Student: Which surface of the target does this nanobody cover? The target is a 7,8-dihydroneopterin aldolase from Actinomycetota.

Target sequence: MSLFKVKLKQVKLFGHHGVLEEEKENGQDFFIDVNYSFGREQEEDDISKTVDYSKVVSVAREVFESKRYDLLENLAQDIVRAILNKESAIEKVRVSVWKKSPKVGAQTEAVCVSVKENK

Starting nanobody: QVQLVESGGGLVQAGGSLRLSCAASGSVSSNNPKGWYRQAPGKQRELVATILSFGFTHYADSVKGRFTISRDNAKNTVYLQMNSLKPEDTAVYYCRHIEYYGDRRLDYWGQGTQVTVSS

The predicted pose of the binder on its target:
């Protein structure tokens, strides 16, 4: 059995998440990193024998677009849990949600909220 | 073209139950995300429940434990079972269907069905 790690970097999605009125009204781009691991016993060159990363992106997108979140922590947590629920072969997953140029009381390039969960 | 037909609304006494249905017609995928929103007079439309393509559900805190979202993909229909209804649940309920076309997302909304809960 081999353990594989997959990194999905900077999945760009537009949404209205956040507590600020301008975030709720105007929206902004969010960037999602998904890092996951899975085991594989067979070496067949067959998509049915692996965790299809396009399906992992689809799960993240569906959660992201299913409702508006006030807190990025809750968004990231729902994405992690949905991925683990959907893809039973995944053993570990880390989700990071980024927004750039946040209004946080000082000039700040970005904010990232990250959560990791094991099966 | 996609048409959403809601049914099941009406007048019910507090503590009662209603089941809302929303059937989609036209050329749409039956497995895409669906949801229910509501809008009371003078208030913003708010999320009630969503169901994702893989069965993951989310509920507003105010309805958890009382409402259940489900679907029948063969009928391209989404349901909302509403139990233990309260006067605060009085609103127009709208169903939402999401269609994905590659990277694009299209939202379809029903015309709404009135739910009135008397004390």
């Amino acid at each position: 059995m081999s353990l594989f790690k997959v990194k999905l970097k900077q999945v760009k999605l537009f949404g209205h998440h956040g507590v600020l009125e301008e975030e709720k009204e105007n929206g902004q781009d969010f960037f999602i990193d998904v890092n996951y691991s899975f085991g594989r016993e067979q070496e067949e060159d067959d998509i049915s024998k692996t965790v299809d990363y396009s399906k992992v992106v689809s799960v993240a997108r569906e959660v992201f677009e299913s409702k508006r979140y006030d807190l990025l922590e809750n968004l990231a947590q729902d994405i992690v849990r949905a991925i683990l629920n959907k893809e039973s072969a995944i053993e570990k997953v880390r989700v990071s949600v980024w927004k750039k140029s946040p209004k946080v009381g000082a000039q700040t390039e970005a904010v990232c909220v990250s959560v990791k969960e094991n099966k | 073209q996609v048409q959403l037909v809601e049914s099941g609304g009406g007048l019910v006494q507090a503590g009662g139950s209603l089941r809302l249905s929303c059937a989609a017609s036209g050329s749409v995928s039956s497995n895409n995300p669906k949801g229910w929103y509501r809008q009371a007079p003078g208030k913003q439309r708010e999320l009630v429940a969503t169901i994702l393509s893989f069965g993951f559900t989310h509920y507003a805190d105010s309805v958890k434990g009382r409402f259940t979202i489900s679907r029948d993909n063969a009928k391209n229909t989404v349901y909302l079972q509403m139990n233990s209804l309260k006067p605060e649940d009085t609103a127009v309920y709208y169903c939402r269907h999401i269609e994905y076309y590659g990277d694009r997302r299209l939202d379809y909304w029903g015309q709404g069905t009135q739910v009135t809960v008397s004390s």

Tutor: It covers two helical stretches, Val59 to Ser66 and the region around Ala82 and Lys86, plus the loop residue Lys67. Numbering is sequential along each chain, with no antibody scheme. All structures and binding effects here are predictions from scored models, not measurements. Each trial is compared with the baseline, the best design so far.

Student: Does D103G, in CDR3, leave the binder's affinity intact?

Tutor: No, predicted affinity drops. The backbone of binder Asp103 hydrogen-bonds to target Arg61, while the glycine variant has no reliable pose. Glycine may make the loop too flexible. Asp103 stays.

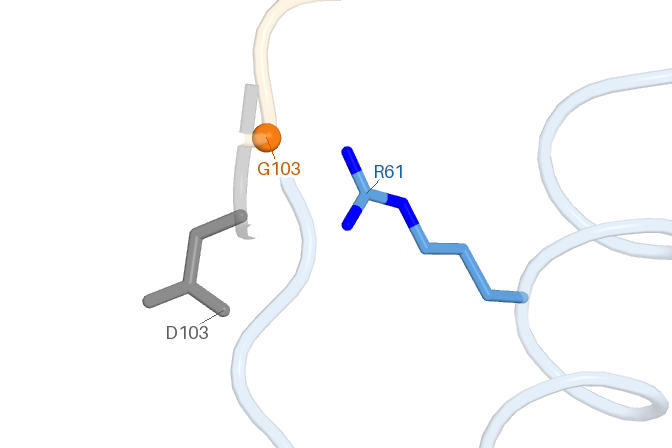
D103G beside target Arg61, with the old side chain gray, the new one orange and target residues blue. Only one of the repeated predictions is pictured each time, with dashes for its possible hydrogen bonds; the description keeps to bonds found in a majority of the models.

Student: Imagine a version differing only by F54Y and H58N in CDR2 and I98T in CDR3. How does it compare?

Tutor: Its predicted affinity is much lower, so the baseline stands. Binder Phe54 lies against target Val59, Glu62, Ala82 and Lys86, His58 against Lys67, and Ile98 grazes Glu65. The variant cannot be placed with confidence, and no single replacement can be blamed.

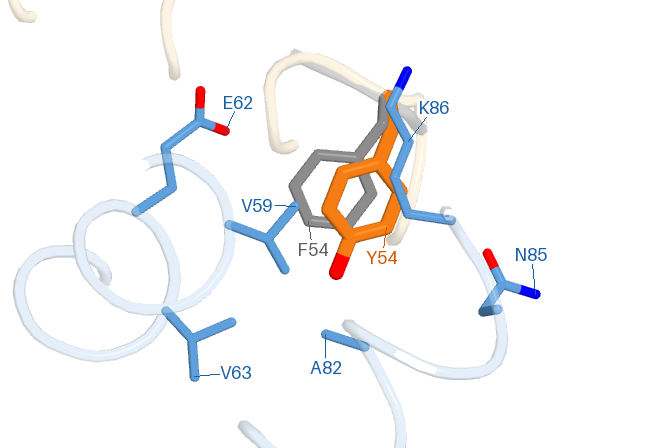
F54Y laid onto the earlier pose, near target Val59, Ala82 and Lys86.

Student: Is H58K tolerated without loss of affinity?

Tutor: No, computed affinity falls sharply. Binder His58 rests on target Lys67, and the lysine variant finds no dependable pose. Repulsion between two positive side chains is a plausible cause. His58 remains.

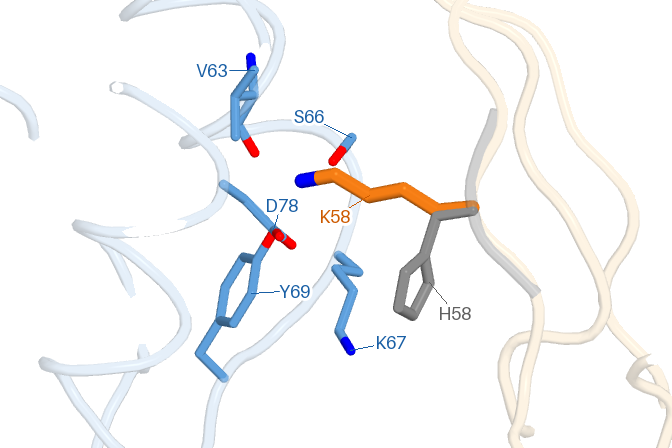
H58K laid onto the earlier pose, near target Lys67, Tyr69 and Asp78.

Student: Do P33R in CDR1, with R96H and Y100L in CDR3, leave affinity intact?

Tutor: No, a large drop is predicted, and they are discarded. Binder Pro33 sits on target Glu62, Arg96 brushes Glu65 and Ser66, and Tyr100 lies against Arg61 while hydrogen-bonding to Glu65. A bulky arginine might crowd the helix, or leucine might cover it poorly, but the new pose is too uncertain to tell.

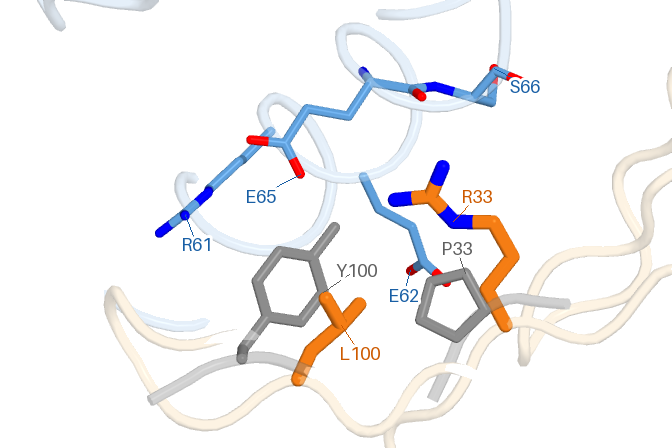
Y100L and P33R with target Arg61, Glu62, Glu65 and Ser66.

Student: Suppose only R96K and I98H differ. How does affinity compare?

Tutor: It is predicted to be roughly unchanged, so the baseline holds. Binder Lys96 loses arginine's faint contacts, and His98 skims target Glu65 as isoleucine does. Contacts elsewhere are both gained and lost. Both positions seem peripheral in this design.

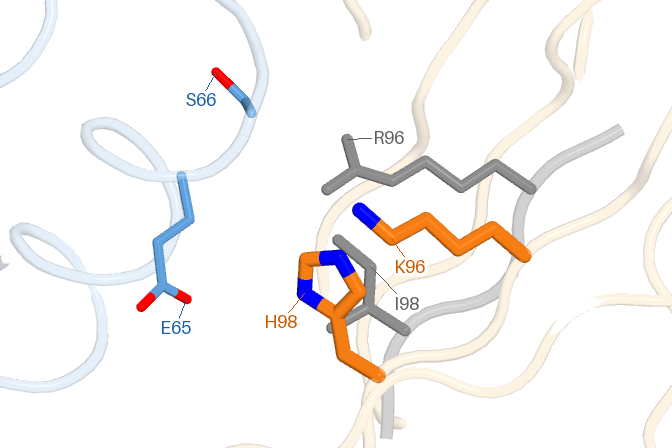
R96K and I98H near target Glu65 and Ser66.

Student: Is Y100F tolerated?

Tutor: Yes, and predicted affinity even improves greatly. Removing the hydroxyl costs the hydrogen bond to target Glu65, but binder Phe100 now lies across Arg61, Glu62 and Glu65. Charged side chains have nonpolar stems, and the plain ring probably settles on them better. Binder Arg105 also gains a salt bridge to Glu65, Arg96 bonds to the Ser66 backbone, and Phe56 reaches Arg81, although CDR2 gives up some other packing. This becomes the baseline.

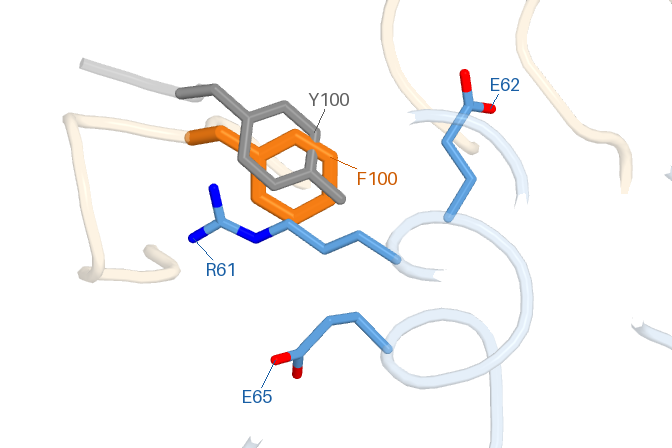
Y100F against target Arg61, Glu62 and Glu65.

Student: Does F54S leave affinity intact?

Tutor: No, modelled affinity drops steeply. Binder Phe54 spans target Val59, Ala82 and Lys86, whereas serine reaches only Lys86. A small polar group likely leaves the nonpolar patch between the helices uncovered, and a new hydrogen bond from binder His58 to Lys67 does not compensate. Phe54 stays.

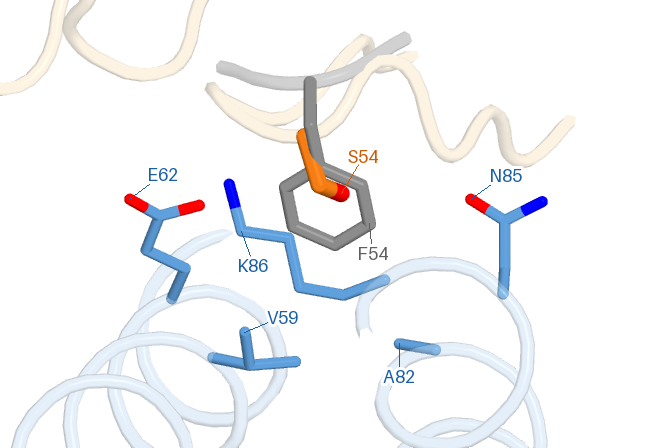
F54S near target Val59, Ala82 and Lys86.

Student: Imagine N32G in CDR1 together with H58M. How does that version compare?

Tutor: Its predicted affinity is higher. Binder Met58 packs against target Asp78, where histidine rests on Lys67. Gly32 lightly touches Glu62, while asparagine has no lasting contact. Binder Pro33 adds Ser66 and Ile98 closes on Glu65, though Arg96 loses its backbone bond. A flexible, uncharged methionine may suit this charged edge, or glycine may let CDR1 settle closer. The credit cannot be divided, and both enter the baseline.

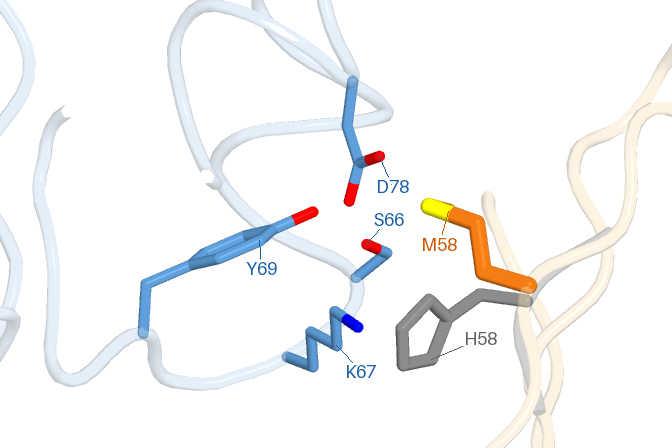
H58M among target Ser66, Lys67, Tyr69 and Asp78.

Student: Are L52P and S53L in CDR2, with R105L in CDR3, tolerated?

Tutor: No, much of the predicted affinity is lost, so none is kept. Binder Leu52 lies against target Glu62, Ser53 hydrogen-bonds to it through both backbone and side chain, and Arg105 pairs with Glu65. No trustworthy pose emerges for the variant. Proline could distort CDR2 and leucine lacks serine's hydroxyl, but neither effect is isolated.

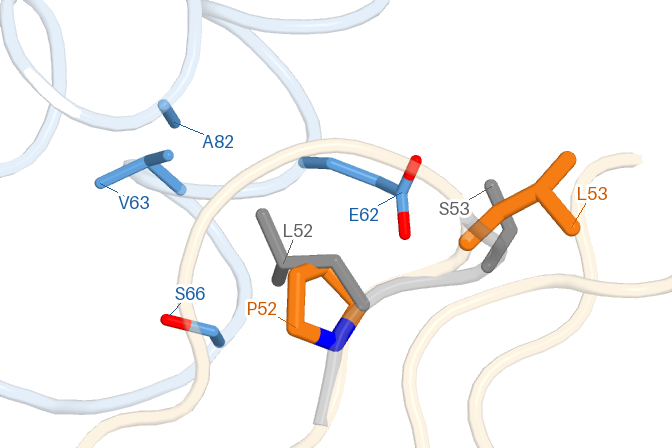
L52P and S53L laid onto the earlier pose, near target Glu62, Val63 and Ser66.

Student: Does D107A, in CDR3, leave affinity intact?

Tutor: Yes, predicted affinity is intact. Neither aspartate nor alanine makes steady contact with the target. Binder Arg96 gains bonds to the backbone of target Glu65 and Ser66, and Pro33 takes over from Ile98 against Glu65, with no net benefit. The baseline keeps Asp107.

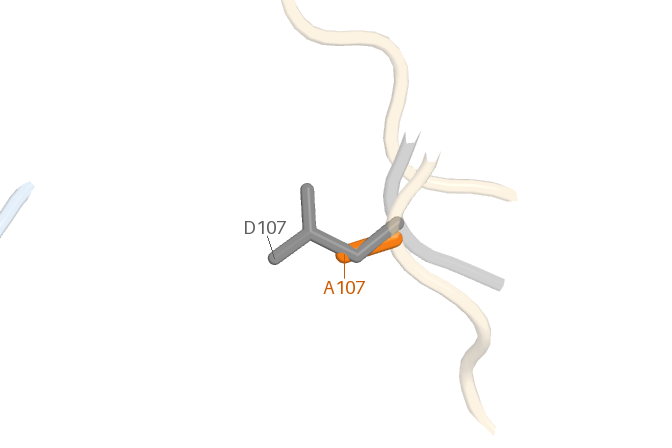
D107A, with no target residue close enough to be drawn.

Student: Picture a version with S53N, F56M and F100W. How does its affinity compare?

Tutor: It is expected to be far lower. Binder Asn53 keeps only the backbone bond to target Glu62. In CDR2, Phe56 covers Arg81, Ala82 and Asn85, but methionine touches just Ala82. Trp100 retains Arg61 and loses both glutamates. Binder Met58 also leaves Asp78, and Gly102 and Asp103 lose their bonds to Arg61. The fit seems to loosen throughout, so blame cannot be assigned, and the baseline stands.

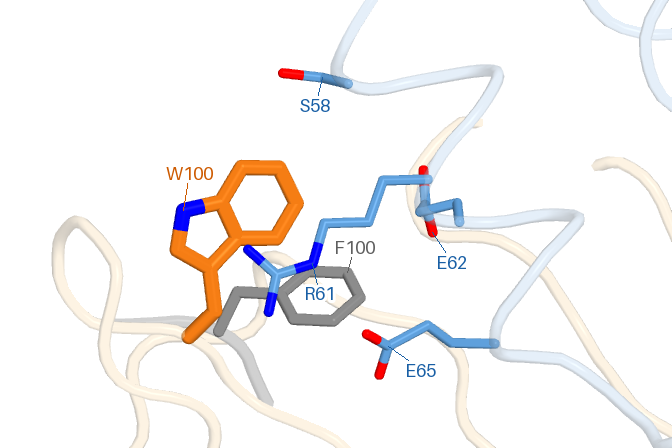
F100W near target Ser58, Arg61, Glu62 and Glu65.

Student: Are L52I and D103Q tolerated?

Tutor: No, predicted affinity declines, and both are set aside. Binder Ile52 still meets target Glu62, and Gln103 keeps the backbone bond to Arg61, so the contacts do not explain the loss.

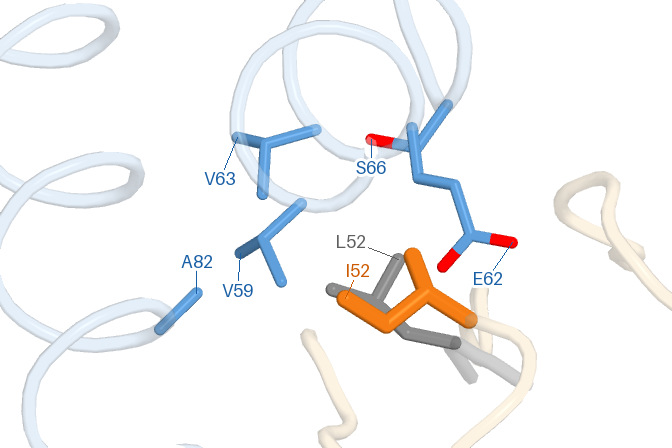
L52I near target Val59, Glu62, Val63, Ser66 and Ala82.

Student: Does F54L leave affinity intact?

Tutor: No, it drops heavily in the prediction. Like serine, binder Leu54 keeps target Lys86 but loses Val59 and Ala82. Being nonpolar is apparently not enough, and the site seems to need the ring's breadth and reach. Phe54 is retained.

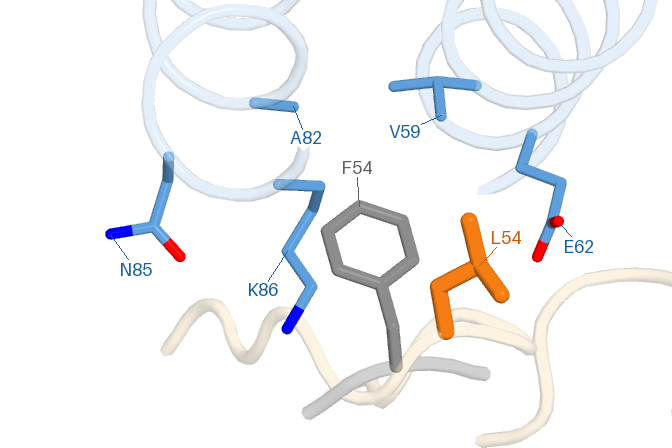
F54L near target Val59, Ala82 and Lys86.

Student: Imagine S30D in CDR1, along with I98V and D103P. How does that compare?

Tutor: Predicted affinity is comparable, so the baseline is unchanged. Binder position 30 has no steady contact either way, Val98 touches target Glu65 more lightly than isoleucine, and Arg96 gains backbone bonds to Glu65 and Ser66. Pro103 preserves the backbone bond to Arg61. Given the glycine result, loop shape may matter more here than aspartate's charge.

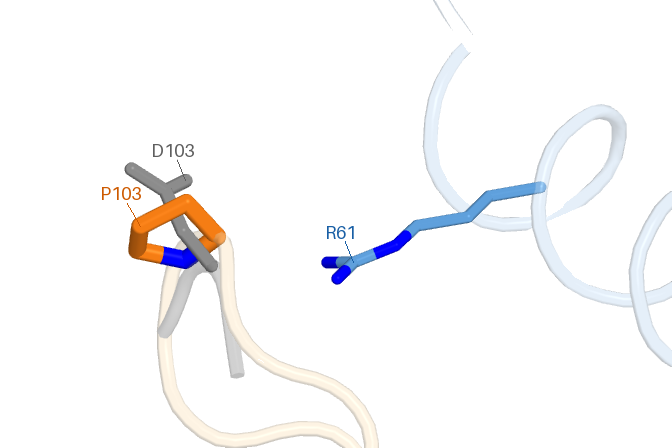
D103P beside target Arg61.

Student: Is R105P tolerated on its own?

Tutor: Yes, with computed affinity about the same. Binder Pro105 still packs against target Glu65, but the salt bridge is gone. That charge pair evidently adds little, perhaps because water competes for it. With no gain, Arg105 stays for now.

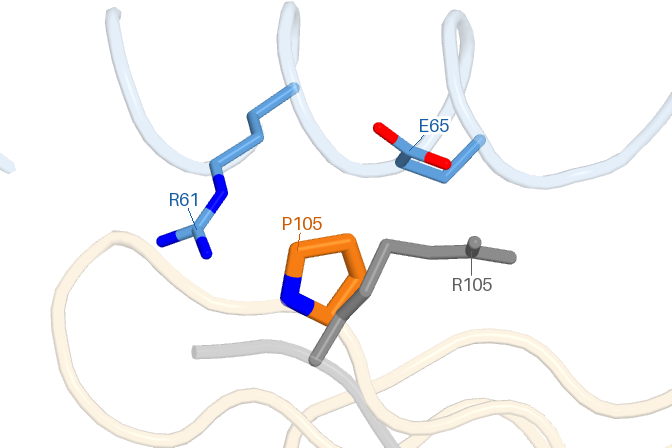
R105P near target Arg61 and Glu65.

Student: Do M58V and I98T leave affinity intact?

Tutor: No, the predicted loss is large, and neither is adopted. Binder Val58 touches target Lys67 instead of Asp78, and Thr98 loses isoleucine's contact with Glu65. New backbone bonds from binder Thr50 and Arg96 do not make up for it. Valine may be too short, or threonine a poor fit, but this pair cannot tell us which.

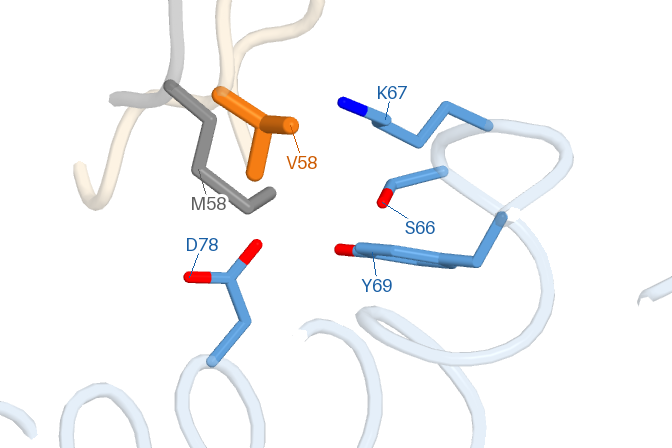
M58V among target Ser66, Lys67, Tyr69 and Asp78.

Student: Suppose the binder has T57A in CDR2, plus I98V and R105P. How does it compare?

Tutor: Its predicted affinity is higher, and it becomes the baseline. Binder position 57 has no steady contact before or after, Val98 only grazes target Glu65, and Pro105 keeps the packing there without the salt bridge. Meanwhile binder Pro33 gains Glu65, Thr50 bonds to the Ser66 backbone, and Leu52 regains Val63. R105P alone is neutral, and I98V appears in another neutral trial, so T57A or the combination may help the loops settle. That remains an inference.

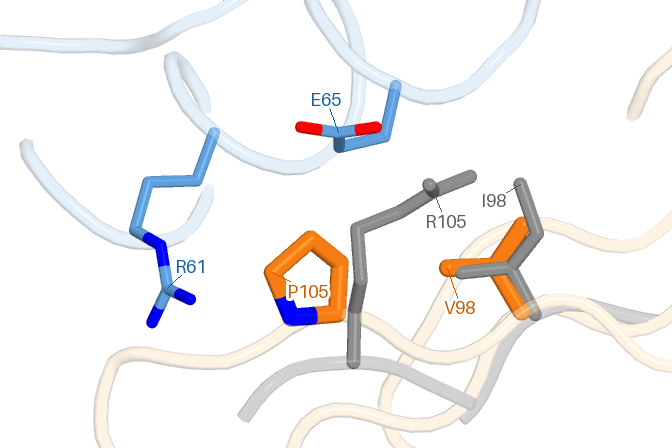
R105P and I98V near target Arg61 and Glu65.

Student: Which design is best overall?

Tutor: This last one, carrying N32G, T57A, H58M, I98V, Y100F and R105P. It is predicted to bind far better than the starting nanobody, with a confidently modelled interface.

Final sequence: QVQLVESGGGLVQAGGSLRLSCAASGSVSSNGPKGWYRQAPGKQRELVATILSFGFAMYADSVKGRFTISRDNAKNTVYLQMNSLKPEDTAVYYCRHVEFYGDRPLDYWGQGTQVTVSS

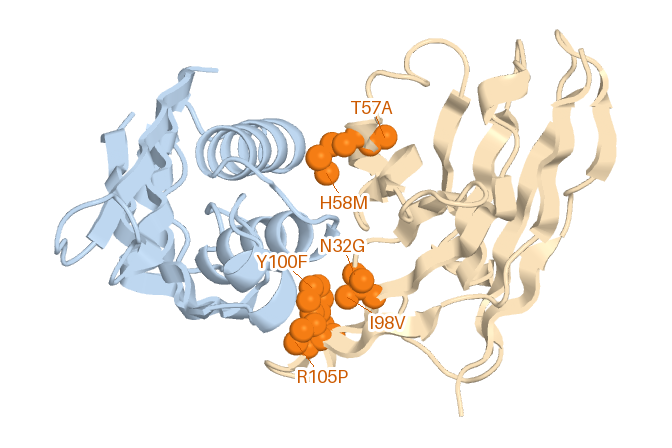
The final complex, with the target pale blue, the binder pale orange and side chains that differ from the start as orange spheres.

Student: So what does this target want from a binder?

Tutor: The predictions favor broad packing on its helices, even where the surface is charged. The clearest cases are binder Phe54 over target Val59, Ala82 and Lys86, and binder Phe100 across Arg61, Glu62 and Glu65. Shrinking the first is costly, and the second does better without a hydroxyl.

With less direct evidence, they favor binder Phe56 over target Arg81, Ala82 and Asn85, a long uncharged Met58 reaching Asp78, and Pro33 and Leu52 against the helix bearing Glu62. Binder Ser53 supplies a small hydrogen-bonding side chain for Glu62, while the backbone at 102 and 103 holds Arg61.

Binder position 107 accepts alanine, and the salt bridge from 105 is dispensable. The predictions argue against lysine at 58 and glycine at 103, and advise caution with threonine at 98 or with changing several contacting residues at once.